Changing a nanobody against an acyl carrier protein

The target was an acyl carrier protein from Alphaproteobacteria.

Target sequence: MTGRTTVIDIANGVREVIEYHLGAAKAGMTEDARLTDLGADSIDLYELVMSLEEKFNINIDDRDAQRLTTVGDTIEFIKSRLS

Starting nanobody (the binder), numbered sequentially along the chain: EVQLLESGGGLVQPGGSLRLSCAASGRPISDYNIGWFRQAPGKGREFVATITQLGLFTYYGDSVKGRFTISRDNSKNTAYLQMNSLRAEDTAVYYCAAAGGGLLGLGLPERYDYWGQGTQVTVSS

The predicted pose of the binder on its target:
Amino acid sequence: MTGRTTVIDIANGVREVIEYHLGAAKAGMTEDARLTDLGADSIDLYELVMSLEEKFNINIDDRDAQRLTTVGDTIEFIKSRLS
Amino acid sequence: EVQLLESGGGLVQPGGSLRLSCAASGRPISDYNIGWFRQAPGKGREFVATITQLGLFTYYGDSVKGRFTISRDNSKNTAYLQMNSLRAEDTAVYYCAAAGGGLLGLGLPERYDYWGQGTQVTVSS
Repeated sequence: MTGRTTVIDIANGVREVIEYHLGAAKAGMTEDARLTDLGADSIDLYELVMSLEEKFNINIDDRDAQRLTTVGDTIEFIKSRLS
Repeated sequence: EVQLLESGGGLVQPGGSLRLSCAASGRPISDYNIGWFRQAPGKGREFVATITQLGLFTYYGDSVKGRFTISRDNSKNTAYLQMNSLRAEDTAVYYCAAAGGGLLGLGLPERYDYWGQGTQVTVSS
């Protein structure tokens, strides 16, 4: 199997990683919710990015990480890297 | 492709400070995440600190957290390790290393493709 991931799997996977690292309830993770408003500090963001890289087997550099402002931004970024 | 050269090592008393430099040539240092590792006689390489390509993130080994500060100046093609409150157990050869993009695994020596020759730091009473 080539490891294809559906859109639903990506969104769920991203939300699980965010919930794990930030402790945010899924009800508060609207697509426009800002990661900093969900409690992310600089160390949380670093660990969050590392977890996303590991889970989805992709590279996320500093420039990419700066663009991950909201839950939705993060989901769309992962989708773009996996397409 | 990128060559790294460490400098600033030497002999220092416990409680003293040193600032190490890692000068890059051949390629811009901004292409790389930079790590510092150290190796004492008879031991493996220990992770000291890492700083990402643009400096957005820094991370430190537990044994140096609060005492050491990694930084970079991409315009000078150089990274730095400020070492304060030095202890005897900090005695080692210090290496700077460079790795391409991505943030995963920067605490691991095998993640880094390019290494300097090392600079000796000796903390002795």

All structures and binding effects described here were predicted by computation, and none was measured in a laboratory.

The first variant made the binder changes L54I and F57W in CDR2, which were predicted to help. W57 kept the phenylalanine's contacts with target L45, Y46 and A65, reached D62, and hydrogen bonded to S42. I54 met target D62 and R63 as leucine had. Binder S30 and Q53 gained contacts with target R63 and D61, respectively, while binder Y59 left target Y46. Tryptophan's broader ring and NH donor offered a plausible explanation, though neither change was tested alone. Both were carried forward.

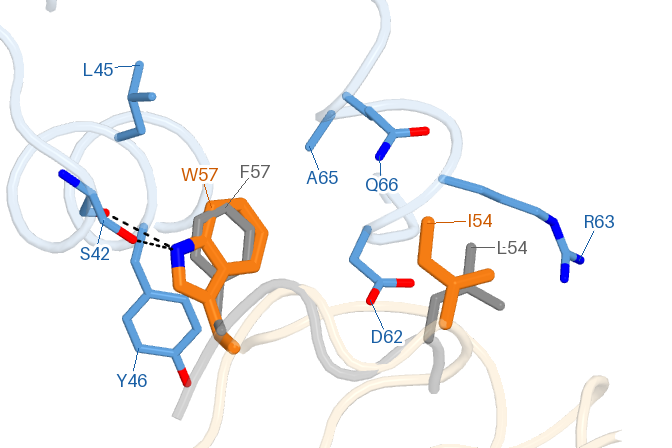
F57W and L54I, with old side chains gray, new ones orange, and target residues including S42, Y46 and D62 blue. Dashes in these pictures mark polar contacts in a single prediction; only those that persist from model to model count as bonds in the text.

Following T52S and I54L in CDR2, the modelled complex was less stable than with the best design so far. Serine preserved the hydrogen bond to target D62 but, lacking threonine's methyl group, no longer nestled against it. L54 retained isoleucine's partners, yet binder S30 lost its bond to target R63, and binder Q53 its packing with target D61. The changes were dropped.

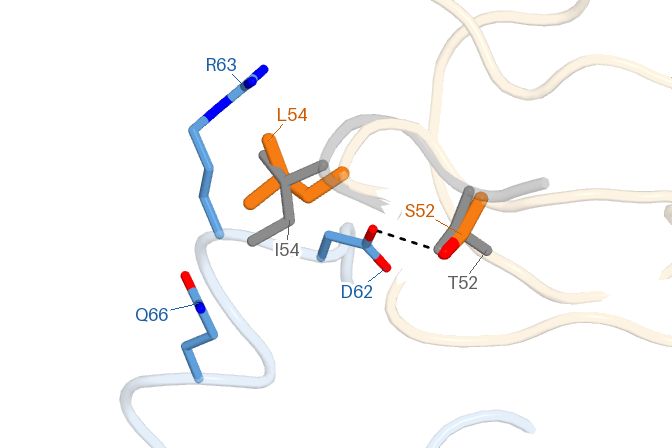
I54L and T52S beside target D62, R63 and Q66.

When I54L was paired with L104A in CDR3, recognition of the target was expected to deteriorate sharply. L104 had lain against target M50, E53 and E54, whereas alanine kept only the backbone hydrogen bond to E53. Position 54 held its contacts, but neighbouring Q53 lost a backbone bond to target D62. A new backbone bond from binder L103 to target Y46 apparently could not compensate.

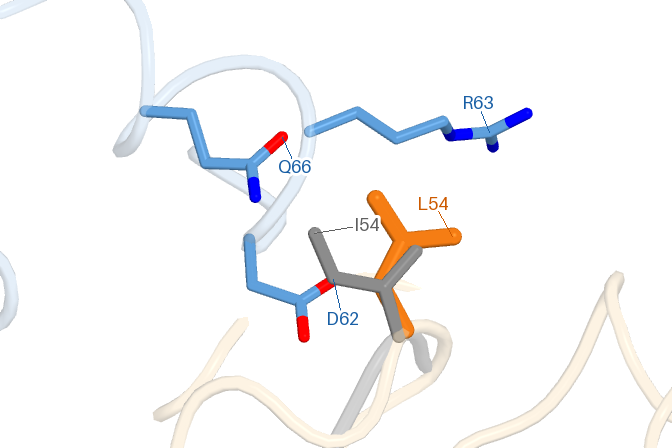
I54L with target D62, R63 and Q66.

The CDR3 changes G102D and L104A seemed to hurt predicted binding. G102 had made a backbone hydrogen bond to target D61; aspartate lost it and put a negative charge near target E53, where repulsion was likely. A104 gave up leucine's contacts and merely grazed target M50, and binder L103 came away from target Y46 and V49. Despite some extra CDR2 packing, the pair was set aside.

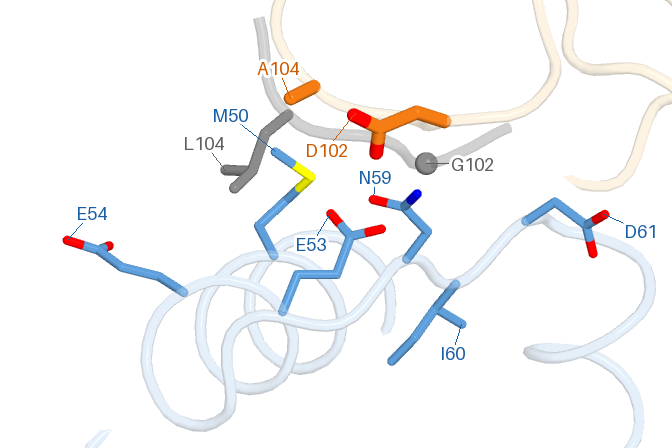
L104A and G102D among target residues including M50, E53 and D61.

After T52Y and I54R in CDR2, the complex was computed to be much less stable. The variant could not be placed reliably on the target, so no new contacts explained the result. Tyrosine may have been too bulky where threonine had bonded to target D62, and arginine may have been repelled by target R63.

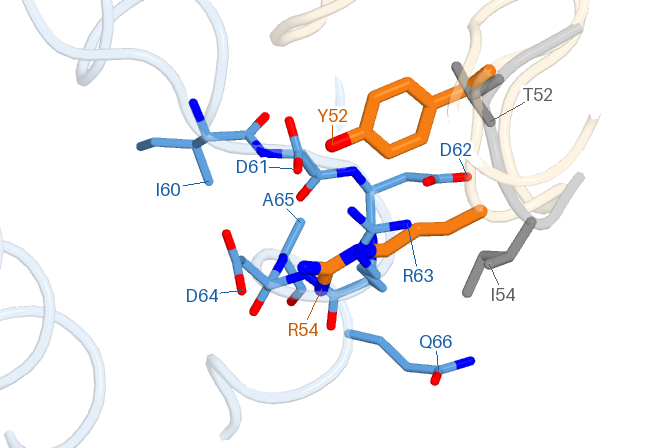
I54R and T52Y laid onto the earlier design's pose, near target D61, D62 and R63.

With Q53M in CDR2 and L104T in CDR3, recognition was predicted to improve. M53 preserved glutamine's packing against target D61 and its backbone bond to D62. T104 surrendered leucine's packing but added a hydrogen bond to target E53 alongside the backbone one, suggesting that a small hydroxyl suited this carboxylate. Binder D31 formed a salt bridge with target R63 as binder S30 lost its bond there, and binder Y59 and L103 settled against target Y46 and D61, respectively. The changes shared the credit, and both entered the best design so far.

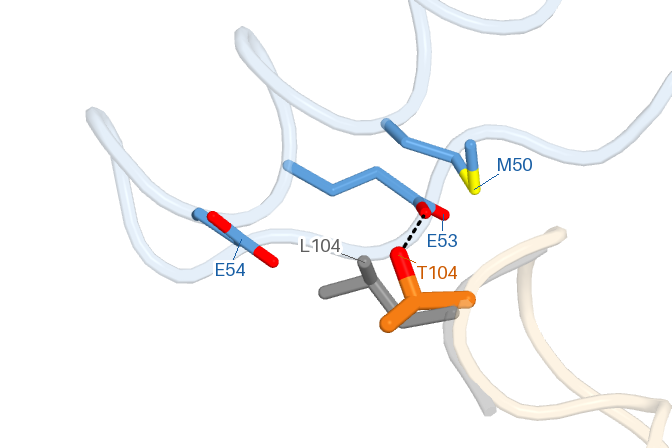
L104T beside target M50, E53 and E54.

The changes D31K in CDR1 and I54G in CDR2 were predicted to hurt badly. Reversing the charge at 31 removed the salt bridge with target R63, and lysine found no lasting partner. G54 kept the backbone bond to target D62 but had no side chain to cover D62 and R63. Binder M53 also lost its backbone bond to target D62, perhaps because glycine loosened the loop.

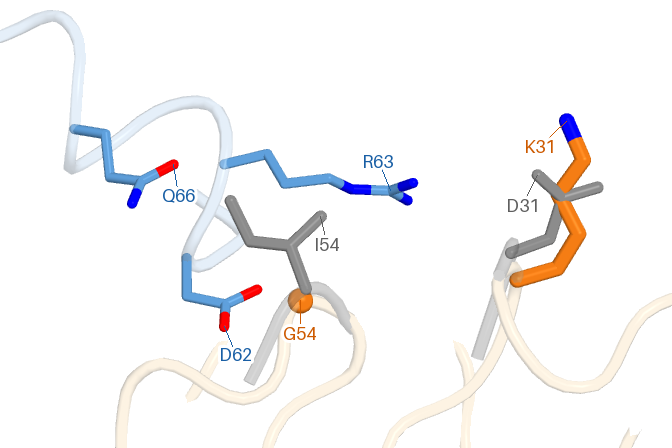
I54G and D31K with target D62, R63 and Q66.

Following G55N in CDR2 and L103G in CDR3, the modelled complex was far less stable, and its arrangement was too uncertain to interpret. Previously, G55 had made a backbone bond to target D62, and L103 had rested against target Y46, V49 and D61. Crowding the CDR2 turn or removing that hydrophobic side chain could each have been responsible.

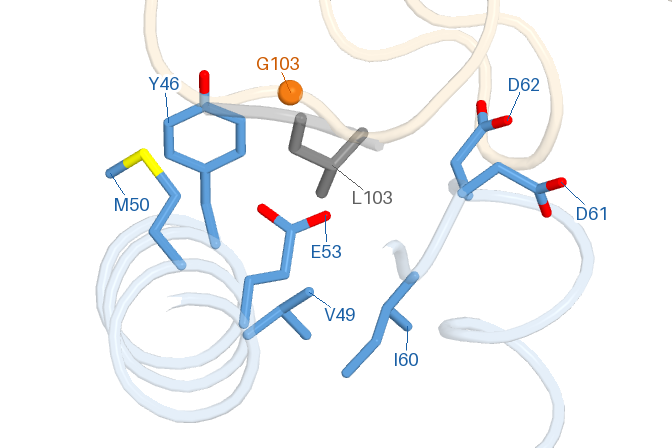
L103G superimposed on the earlier design's pose, near target Y46, V49, E53 and D61.

Once L56F in CDR2 and G102D in CDR3 were made, predicted recognition deteriorated greatly. F56 met target D62 and Q66 just as leucine had. D102 pressed against target N59, which glycine had only brushed, but again brought a like charge near target E53. Binder T104 lost its backbone bond to that glutamate, and binder D31 its salt bridge, although binder M53 reached target R63. Repulsion at 102 was a reasonable, if unisolated, suspect.

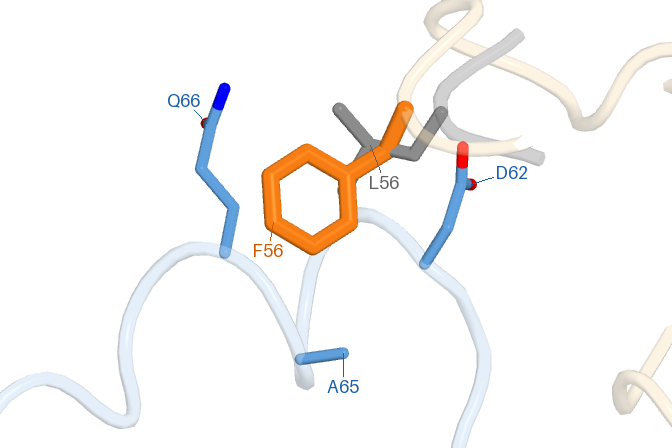
L56F beside target D62, A65 and Q66.

The adjacent CDR3 changes G102L and L103M seemed to hurt severely in the predictions. No dependable binding geometry emerged to show why. G102 had skimmed target E53, N59, I60 and D61, so there may have been little room for leucine. Flexible methionine may also have fitted target Y46 and V49 less well than L103 had.

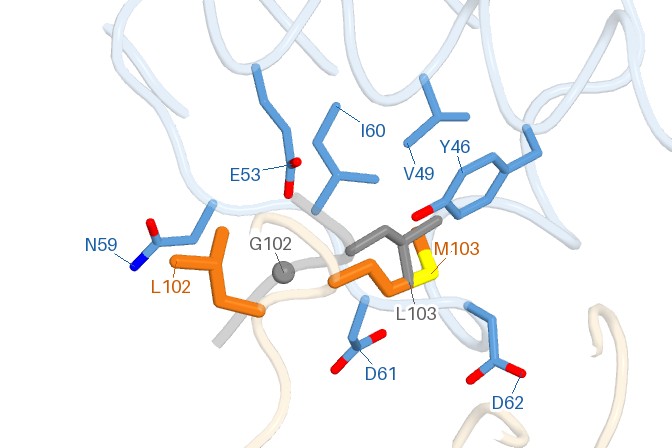
L103M and G102L among target residues including Y46, V49, E53 and N59.

Following I54R in CDR2 and T104K in CDR3, the complex was predicted to be much less stable. R54 kept isoleucine's contacts but placed a positive charge close to target R63. K104 traded threonine's side-chain hydrogen bond to target E53 for a salt bridge with target E54. The new attraction apparently did not repay the repulsion and the lost bond.

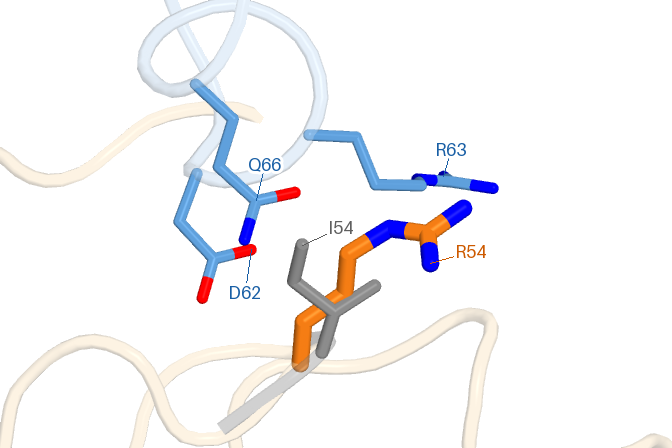
I54R beside target D62, R63 and Q66.

When T104K was combined with I54L instead, recognition was again expected to deteriorate sharply. L54 retained the contacts with target D62 and R63, K104 made only the backbone bond to target E53, and binder Y59 slipped off target Y46. Since position 54 was neutral here, the previous loss may have involved more than arginine's charge.

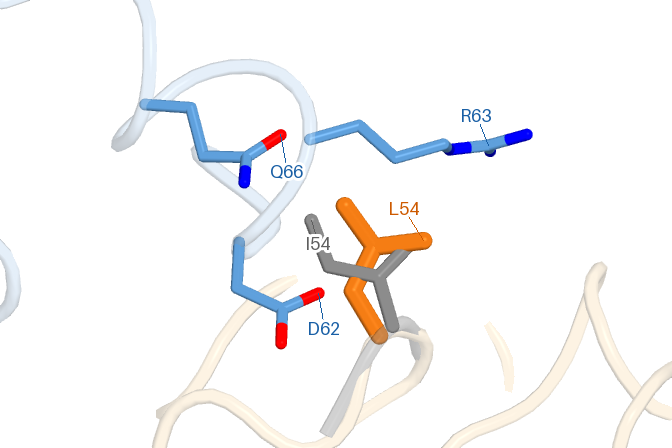
I54L next to target D62, R63 and Q66.

The CDR2 changes I54Y and L56N were computed to hurt a great deal, leaving no trustworthy placement from which to read contacts. I54 had covered target D62 and R63, and L56 target D62 and Q66. A bulky ring and a polar amide may have been poor substitutes for these aliphatic side chains.

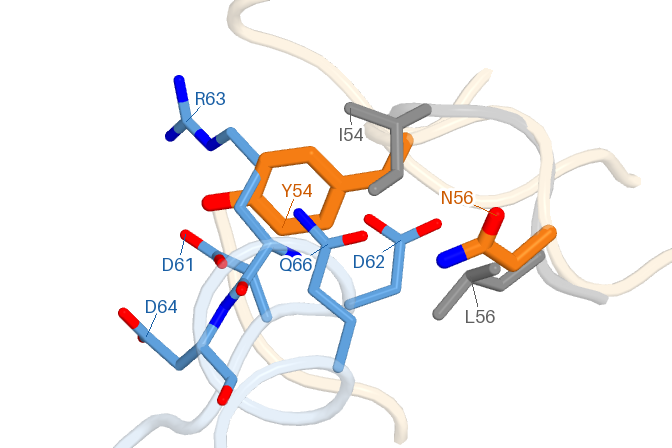
I54Y and L56N laid onto the earlier design's pose, near target D62, R63 and Q66.

After M53N and W57M in CDR2, the modelled complex was far less stable. N53 reproduced methionine's contacts. M57, however, touched only target Y46, losing tryptophan's hydrogen bonding to S42 and its packing with L45, D62 and A65. Binder D31 also lost its salt bridge, while binder L103 gained contact with target D62. The missing ring was the likelier cause, although the changes were not separated.

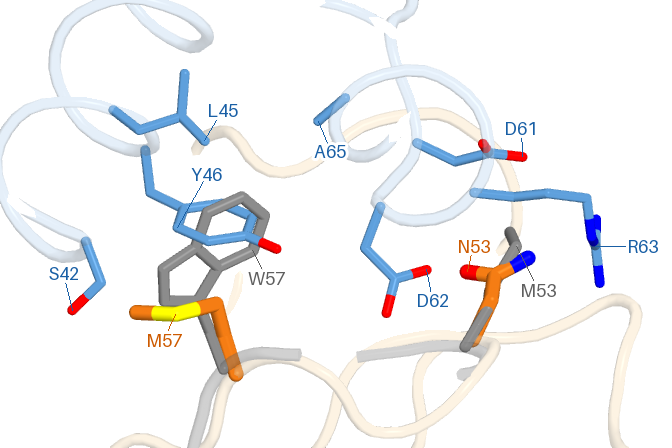
W57M and M53N with target residues including S42, L45, Y46 and D61.

With Y59F in CDR2 and L103V in CDR3, recognition was expected to improve. F59 still leaned on target Y46, suggesting that the hydroxyl was dispensable. The shorter V103 kept the backbone bonds to target Y46 and E53 and the packing with Y46 and D61, but no longer reached V49. No contact was gained that would explain the improvement. Both changes were carried forward.

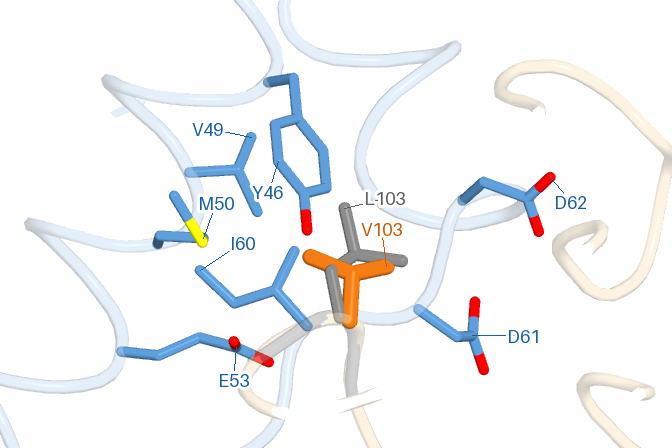
L103V among target residues including Y46, V49, E53 and D61.

The CDR2 changes T52I and L56I were predicted to hurt greatly, and the variant had no well-defined position on the target. Both original residues had bonded to and rested against target D62. Isoleucine lacks threonine's hydroxyl, so a lost hydrogen bond at 52 was a plausible cause, though altered branching at 56 could also have disturbed the loop. Neither change was kept.

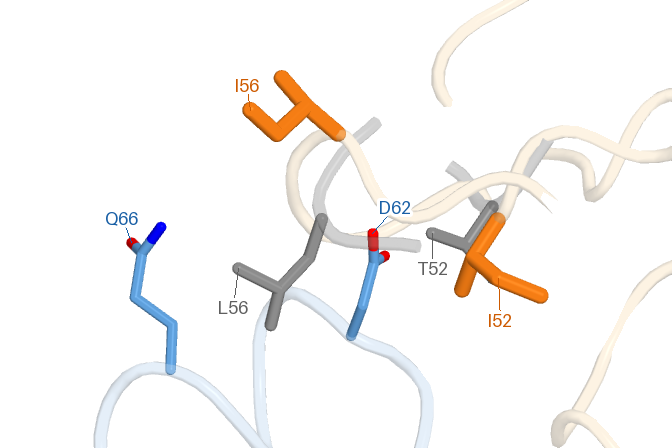
L56I and T52I superimposed on the earlier design's pose, beside target D62 and Q66.

The best design overall carried Q53M, L54I, F57W, Y59F, L103V and L104T, and was predicted to bind far better than the starting nanobody, with a confidently modelled interface.

Its sequence: EVQLLESGGGLVQPGGSLRLSCAASGRPISDYNIGWFRQAPGKGREFVATITMIGLWTFYGDSVKGRFTISRDNSKNTAYLQMNSLRAEDTAVYYCAAAGGGVTGLGLPERYDYWGQGTQVTVSS

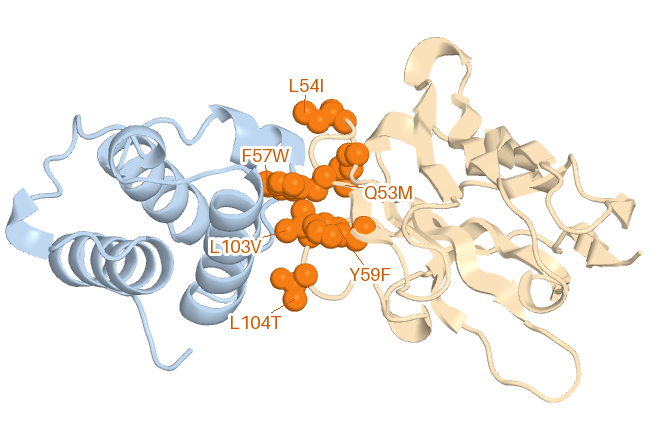
The whole final complex, with the target pale blue, the binder pale orange, and side chains that differ from the start as orange spheres.

The predictions favored a binder whose CDR2 wrapped target D62, using the hydroxyl of T52 and backbone hydrogen bonds from positions 53 to 56. The preferred loop had methionine at 53, isoleucine at 54, glycine at 55 and leucine at 56. Tryptophan at 57 supplied a broad ring and hydrogen bonding to target S42, an aromatic residue at 59 met target Y46, and an acidic residue at 31 paired with target R63. In CDR3, the predictions favored glycine at 102, a compact hydrophobic side chain at 103, and a small hydrogen bond donor at 104 for target E53.

The disfavored variants suggested avoiding positive charge near target R63, negative charge near target E53, and, on the binder, loss of the hydroxyl at 52 or the ring at 57, and alanine or lysine at 104. Even leucine in place of I54 appeared only in losing variants. Because every change came paired with another, these preferences for individual positions remained inferences.